Side-chain swaps in a minibinder against glycine dehydrogenase

Target, from the glycine dehydrogenase of Enterobacterales: MNNSAVQKPVSDAEIDALAEQVKKQIDQLFAAEAIHANAVQQQMLASHVRAMALRSLTGEPLPEVEAELFEDISPESMRLAQQVVDLFGNLPREETWLLSVHFEVAKSN

Starting binder, 68 residues: REAFRRLREAIERGDIEEASEALVEVWQEIVKAEEEEEESERELMEMEIEFLKLWLEAYRLKRASRRQ

Predicted starting complex, target first:
Amino acid sequence: MNNSAVQKPVSDAEIDALAEQVKKQIDQLFAAEAIHANAVQQQMLASHVRAMALRSLTGEPLPEVEAELFEDISPESMRLAQQVVDLFGNLPREETWLLSVHFEVAKSN
Amino acid sequence: REAFRRLREAIERGDIEEASEALVEVWQEIVKAEEEEEESERELMEMEIEFLKLWLEAYRLKRASRRQ
């Protein structure tokens, strides 16, 4: 099946470049906050960041996500996630909620 | 897929070790689906969101058990 839009197809290279840029920022934040993600968590995080990059570049919307699901995530994890989401410039608040899960579980290692 | 069911059932039982194993399986299935392009991008996104919800539930269960 064709890509649904006539607009410029987003290449894997463009997605990977943006994802790598953001992942470097996350690595710096983790070092500054003494967060030590294990190898599996790093792979999941990298995959998630790539998906965020894809959504940022294509404009693909997130499905509905309920804020109540994330109520007990620490303010620190939420703040760090917001900093990262802000790097993309065009992602909705729900992206912060989803990313914060990765930060919260890594923080407790 | 079956990995998601395994994970949900382990969480419901409070089986932290089984939930931890199932989390890895779910993630591996998502990665495989992305690589094989078996699912649309929207379907993959929904799978990833469901995975994150369950991961957070498993994390809460693990955290609660450590306080015991």
């Amino acid at each position: 099946m064709n890509n649904s839009a006539v607009q410029k197809p987003v290449s894997d290279a463009e997605i990977d470049a943006l994802a790598e840029q953001v992942k470097k920022q996350i690595d710096q934040l983790f070092a500054a906050e003494a967060i030590h993600a294990n190898a599996v968590q790093q792979q999941m995080l990298a995959s998630h960041v790539r998906a965020m990059a894809l959504r940022s570049l294509t404009g693909e919307p997130l499905p509905e996500v309920e804020a109540e699901l994330f109520e007990d995530i620490s303010p620190e994890s939420m703040r760090l996630a917001q900093q990262v989401v802000d790097l993309f410039g065009n992602l909705p608040r729900e992206e912060t909620w989803l990313l914060s899960v990765h930060f919260e579980v890594a923080k407790s290692n | 897929r079956e990995a998601f069911r395994r994970l949900r059932e382990a969480i419901e039982r409070g089986d932290i070790e089984e939930a931890s194993e199932a989390l890895v399986e779910v993630w591996q299935e998502i990665v495989k689906a992305e690589e094989e392009e078996e699912e649309s991008e929207r379907e993959l996104m929904e799978m990833e969101i469901e995975f994150l919800k369950l991961w957070l539930e498993a994390y809460r269960l693990k955290r609660a058990s450590r306080r015991q």

The target site combines a largely nonpolar helical surface, including Met44, Leu98, Val101 and Val105, with loops bearing Pro63 and Ile73. The target also presents the acidic Glu60, Asp72 and Glu104. Binder helix 3 lays Met45, Ile49, Phe51, Leu52, Trp55, Leu56 and Tyr59 against this site, while its Arg60 and Arg63 form salt bridges. From binder helix 2, Trp27 reaches target Gln43 and Met44.

All structures and binding outcomes here are computed, and none has been tested by experiment. Each trial alters the current lead, the best design so far.

Trial 1. For p.Lys53Gly with p.Arg60Tyr, predicted binding is about unchanged from the start. Glycine gives up the contact with target Leu69. Tyrosine loses arginine's salt bridge to target Asp72 and hydrogen bond to the Leu69 backbone, but bonds to the Asp72 backbone and Glu104, which may compensate. Neither swap is kept.

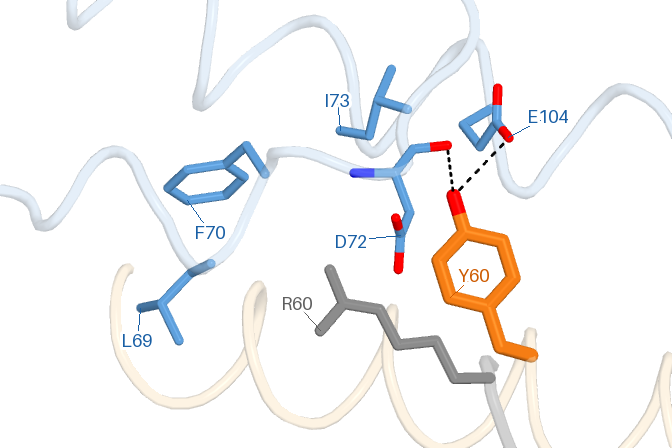
The p.Arg60Tyr swap, old side chain in gray and new in orange, with target Leu69, Asp72 and Glu104 in blue. In every panel, a dashed line is a polar contact in that particular model; the discussion ignores those that don't recur across predictions.

Trial 2. When p.Glu41Arg and p.Tyr59Glu enter the current lead, modeled binding holds roughly steady. Binder Arg41 lies against target Leu54 and pairs with Glu60. Binder Glu59 keeps target Val105 and hydrogen-bonds to Ser108, but loses tyrosine's hold on Glu104. A favorable charge pair may offset an acid placed near another acid. The lead stays.

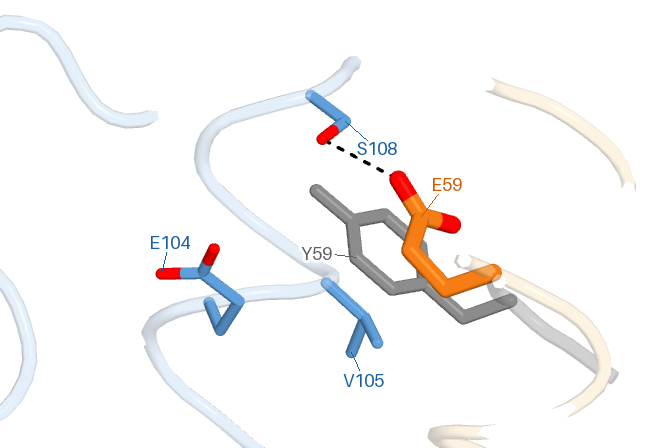
The p.Tyr59Glu swap beside target Glu104, Val105 and Ser108.

Trial 3. Binding under p.Glu46Leu and p.Tyr59His is predicted to improve. Leucine settles against target Pro63, a nonpolar ring that glutamate only grazed. Histidine lets go of target Glu104, keeps Val105 and hydrogen-bonds to Ser108, as glutamate did in trial 2 but without the negative charge. Either swap could be responsible, and both are carried forward.

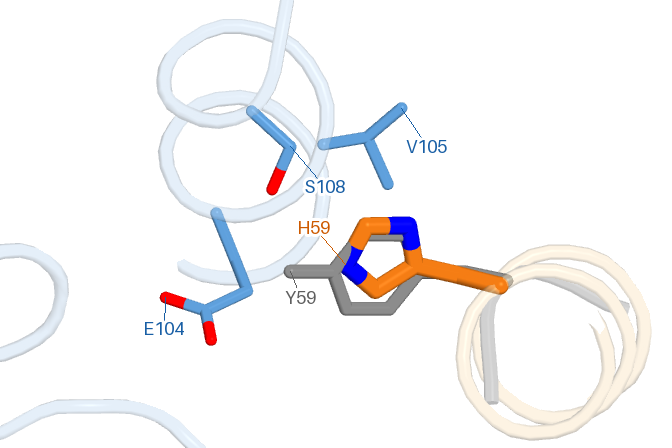
The p.Tyr59His swap beside target Glu104, Val105 and Ser108.

Trial 4. With p.Glu12Arg, p.Trp27Phe and p.Glu48Gln, computed affinity is improved. Binder position 12 has no lasting target contact before or after. Phenylalanine covers target Gln43, Met44 and Ser47 as tryptophan did, while glutamine, like glutamate, skims target Ser47 and Ala51, now also Arg55. Binder His59 loses its bond to target Ser108. These contacts do not explain the gain. All three swaps join the lead.

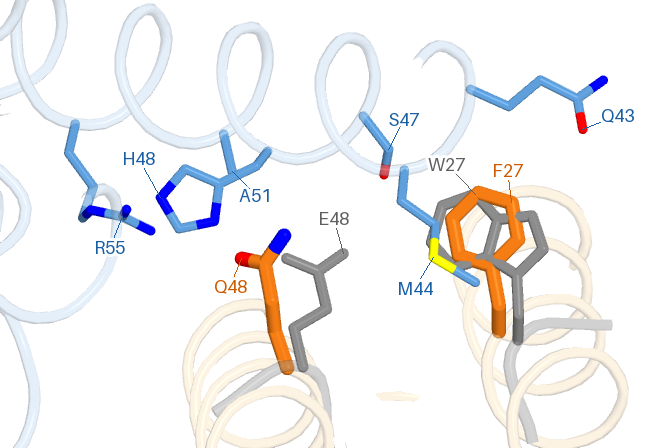
The p.Trp27Phe and p.Glu48Gln swaps with target Gln43, Met44, Ser47, Ala51 and Arg55.

Trial 5. The variant with p.Glu41Met and p.Leu52Phe looks, as modeled, like a worse binder than the current lead. Methionine rests on target Leu54 and Glu60, where glutamate hardly reached Leu54. Phenylalanine retains leucine's partners, target Leu98, Val101 and His102, and adds His48. Despite the wider contact, the ring may fit this spot poorly, though its effect is not isolated. Both swaps are dropped.

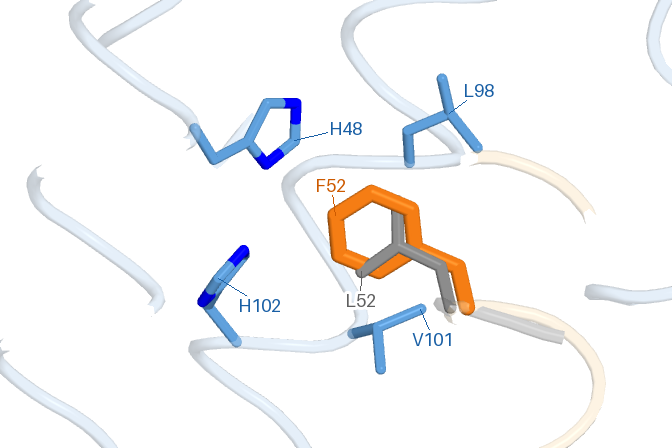
The p.Leu52Phe swap among target His48, Leu98, Val101 and His102.

Trial 6. In predicted binding, the variant with p.Phe27His, p.Glu34Asn and p.Leu52Phe is severely impaired. Beforehand, binder Phe27 covers the patch around target Met44, binder Glu34 brushes target Arg50, and binder Leu52 sits by target Leu98. The variant cannot be placed reliably, so its contacts are unknown. A more polar ring at 27 may compound extra bulk at 52. Nothing is kept.

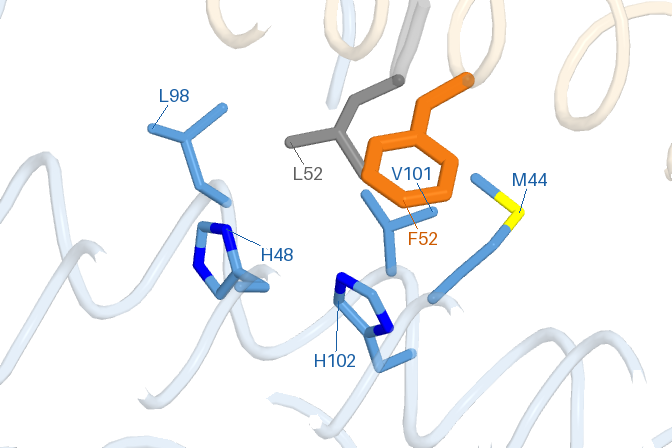
The p.Leu52Phe swap with target Met44, His48, Leu98, Val101 and His102.

Trial 7. For p.Leu56Met with p.Arg63Lys, the prediction is weakened binding. Methionine preserves leucine's contacts with target Ile73 and Val101 and extends to Glu104. Lysine, however, scarcely reaches target Glu104, with which arginine formed a salt bridge. Positive charge alone may be insufficient without arginine's length and broad hydrogen-bonding tip. The lead stands.

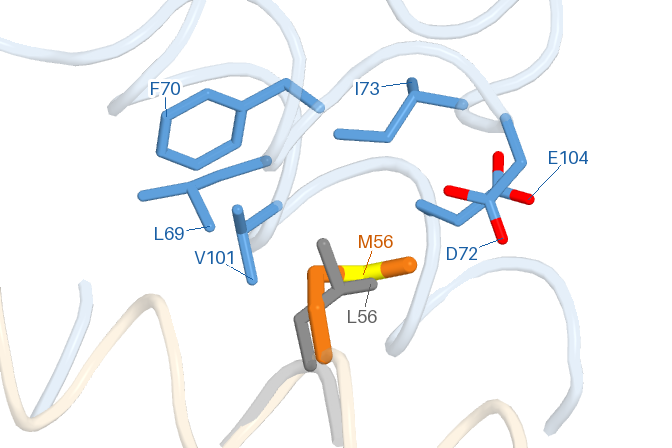
The p.Leu56Met swap near target Ile73, Val101 and Glu104.

Trial 8. When p.Phe27Gln, p.Ile49Leu and p.Arg60Tyr are introduced, modeled binding declines sharply. Glutamine meets target Val40 and Met44 but leaves Gln43 and Ser47. Leucine keeps isoleucine's partners, target Pro63 and Leu98. Tyrosine merely leans on target Asp72, losing the salt bridge and the Leu69 backbone bond. Since trial 1 tolerated this tyrosine, albeit with other contacts, suspicion falls partly on the lost ring at 27. All three are discarded.

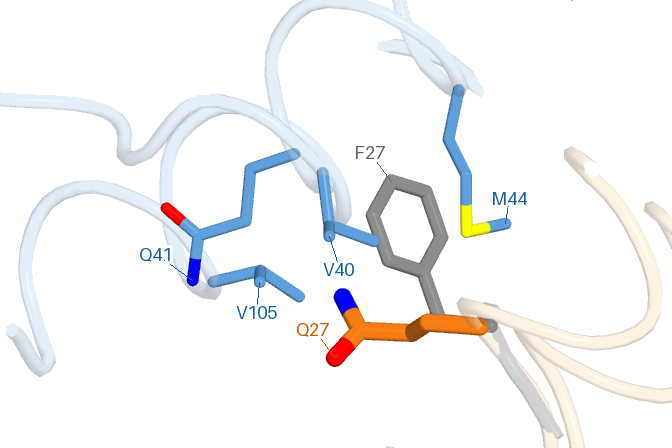
The p.Phe27Gln swap, with the old binder overlaid on the new pose, near target Val40, Gln41 and Met44.

Trial 9. Binding under p.Phe51Trp and p.Lys53Leu is predicted to be impaired. The larger ring finds only the same partner, target Met44, while leucine keeps lysine's contact with target Leu69 and adds Phe70. No lost contact accounts for the decline, and neither swap is retained.

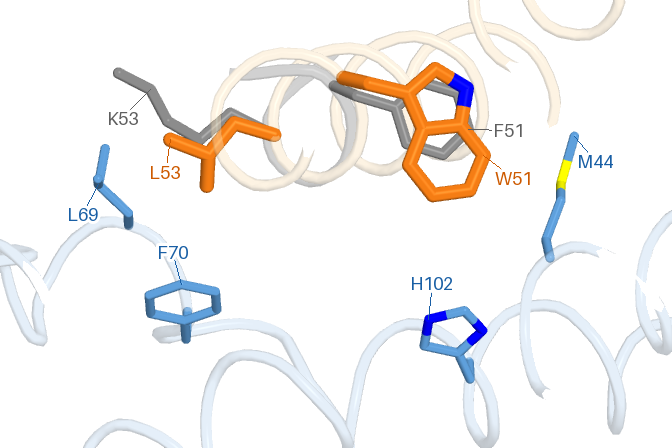
The p.Lys53Leu and p.Phe51Trp swaps with target Met44, Leu69 and Phe70.

Trial 10. With p.Met45Glu and p.Gln48His, computed affinity is compromised. Methionine lay along target Arg55, Glu60 and Pro63; glutamate keeps Pro63 and forms a salt bridge with Arg55. Histidine retains only target Ser47 of glutamine's faint contacts. The cost of stripping water from an acid near target Glu60 may outweigh the bridge, though histidine could contribute. The lead is unchanged.

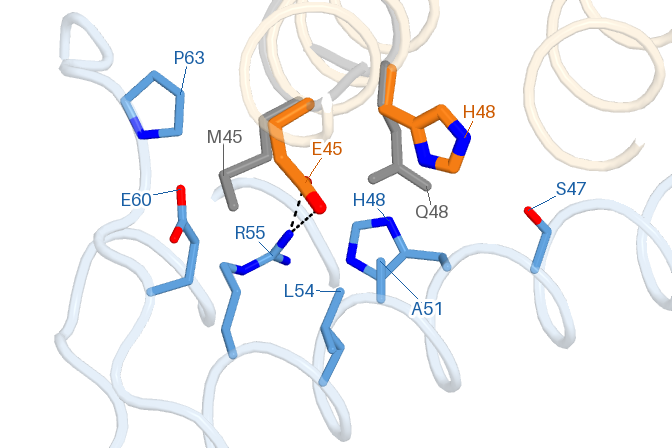
The p.Met45Glu and p.Gln48His swaps with target Ser47, Arg55, Glu60 and Pro63.

Trial 11. The variant with p.Glu41Trp and p.Lys53Thr looks like a poorer binder in the prediction. Tryptophan makes fuller contact with target Leu54 than glutamate did, but threonine only grazes target Leu69 and Phe70, where lysine rested on Leu69. Threonine's short, branched side chain may also suit the helix less well. Both are set aside.

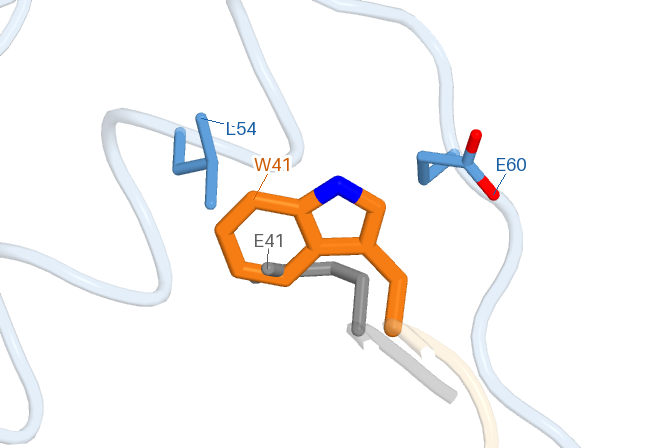
The p.Glu41Trp swap beside target Leu54 and Glu60.

Trial 12. In modeled binding, the variant with p.Glu41Arg and p.Lys53Gln is essentially unchanged. Arginine again turns a marginal contact into packing against target Leu54 and a salt bridge with Glu60, and glutamine takes over from lysine on target Leu69. The bridge brings no evident benefit, perhaps because water competes for it. Neither swap is adopted.

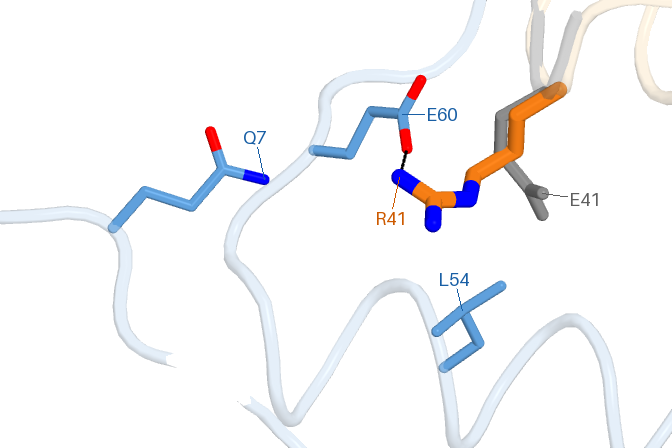
The p.Glu41Arg swap with target Gln7, Leu54 and Glu60.

Trial 13. For p.Leu52Ser with p.Leu56Phe, predicted binding is greatly weakened. Serine hardly reaches target Leu98, Val101 and His102, probably leaving leucine's space unfilled. Phenylalanine keeps target Ile73 and Val101 and adds Asp72, while binder Arg60 loses its bond to the target Leu69 backbone. A gap at one position and crowding at the other may both matter. The lead stays.

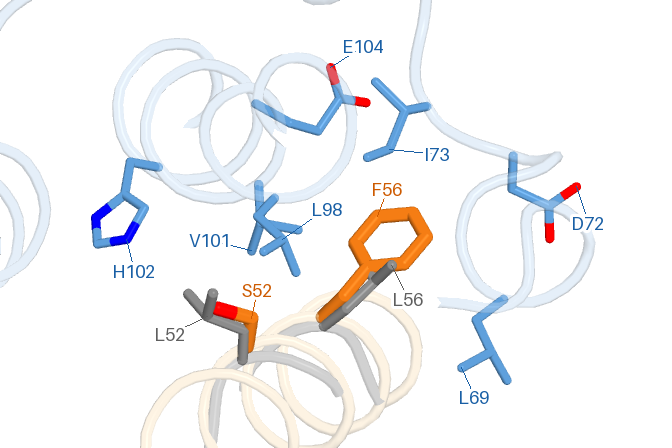
The p.Leu56Phe and p.Leu52Ser swaps with target Asp72, Ile73, Leu98, Val101 and His102.

Trial 14. When p.Leu44Ile and p.Trp55Met enter the current lead, computed binding improves. Neither side chain at binder position 44 engages the target consistently. Methionine keeps target Val101 and Val105 while giving up tryptophan's contacts with target Met44 and His102. A flexible chain may fit the valines more comfortably, or isoleucine may act within the binder; the contacts do not decide. Both swaps are carried forward.

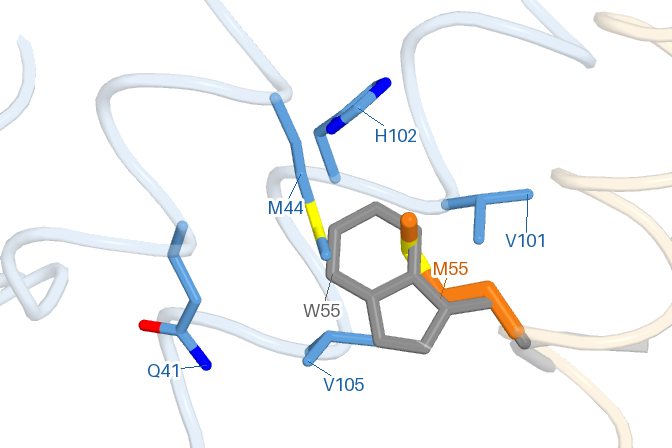
The p.Trp55Met swap among target Met44, Val101, His102 and Val105.

Trial 15. Binding under p.Phe27Ile, p.Ile49Val and p.Arg63Asn is expected to suffer. Binder Ile27 keeps target Gln43 and Met44 but loses Ser47, and valine still meets target Pro63 and Leu98. Asparagine trades salt bridges with target Asp72 and Glu104 for a glancing contact with Ser108. Binder Leu52 and Met55 also lose target Val101, so both charge pairing and packing may be involved. None is kept.

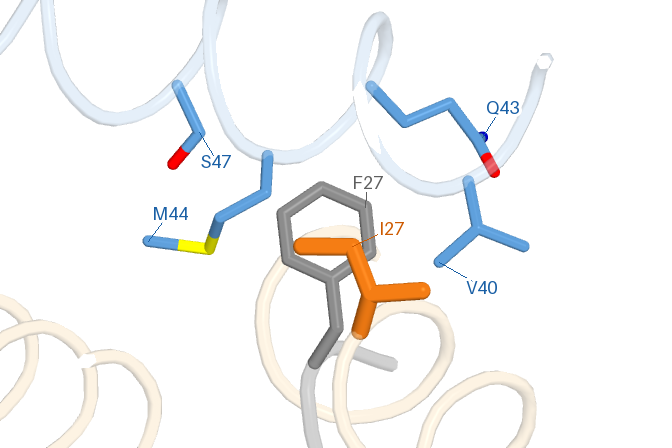
The p.Phe27Ile swap near target Gln43, Met44 and Ser47.

Trial 16. With p.Arg42Tyr and p.Lys53Glu, predicted affinity is about unaltered. Tyrosine stays against target Pro63 but lacks arginine's hydrogen bond to the Pro61 backbone. Glutamate rests on target Leu69 as lysine did, suggesting that this contact depends little on charge. The current lead remains.

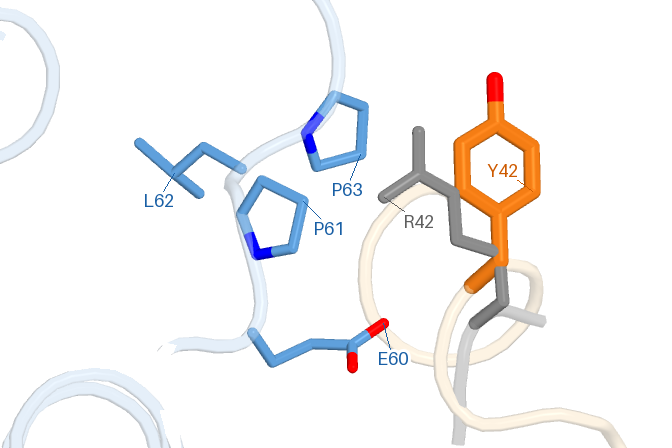
The p.Arg42Tyr swap beside target Pro61, Leu62 and Pro63.

Trial 17. The variant with p.Glu21Arg and p.Met45Ala looks, as modeled, about equal to the current lead. Binder position 21 makes no persistent target contact either way. Alanine keeps target Pro63 but loses Leu62. New contacts from binder Glu41 to target Leu54 and Glu60, and from binder Ile49 to target Val65, may compensate. Neither swap is taken up.

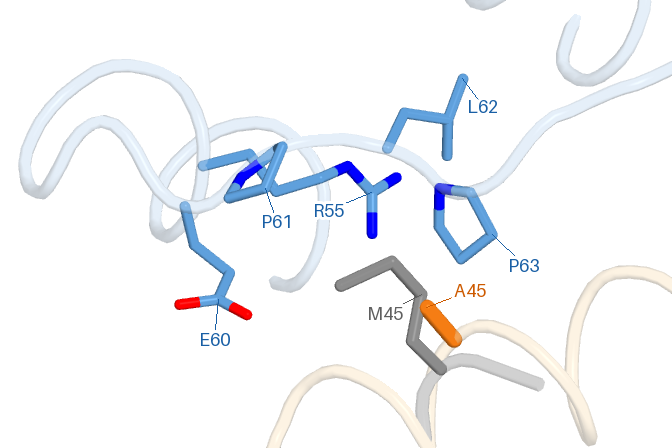
The p.Met45Ala swap near target Glu60, Leu62 and Pro63.

The best design overall is the lead from trial 14: REAFRRLREAIRRGDIEEASEALVEVFQEIVKAEEEEEESEREIMLMQIEFLKLMLEAHRLKRASRRQ

It carries p.Glu12Arg, p.Trp27Phe, p.Leu44Ile, p.Glu46Leu, p.Glu48Gln, p.Trp55Met and p.Tyr59His. Its interface is modeled with confidence, and it is predicted to bind far better than the start.

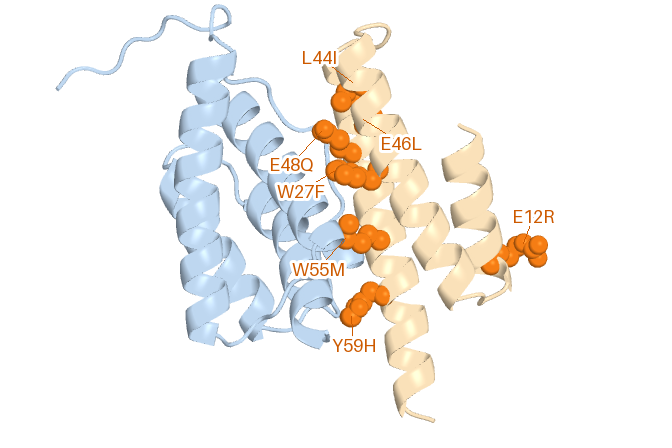
The final complex, target in pale blue and binder in pale orange, with side chains changed from the start as orange spheres.

The predictions favor a helix with a nonpolar face of medium-sized side chains. Binder Leu46 and Ile49 meet target Pro63, binder Leu52 fits against target Leu98, Val101 and His102, and binder Met55 and Leu56 together cover target Ile73, Val101 and Val105. Phenylalanines at binder positions 27 and 51 suit target Met44, and histidine at 59 suffices against target Val105. Arginines at binder positions 60 and 63 complement target Asp72 and Glu104, although tyrosine at 60 is tolerated in one setting.

Because every trial combines swaps, the cautions are inferences. The predictions disfavor phenylalanine or serine at binder position 52, polar or nonaromatic replacements for Phe27, shorter side chains at 63, an acid at 45, and added bulk at 51 or 56. Binder positions 41, 42 and 53 accept some changes without evident gain. On this target, modeled binding appears to depend more on how well side chains fit than on how much surface they touch.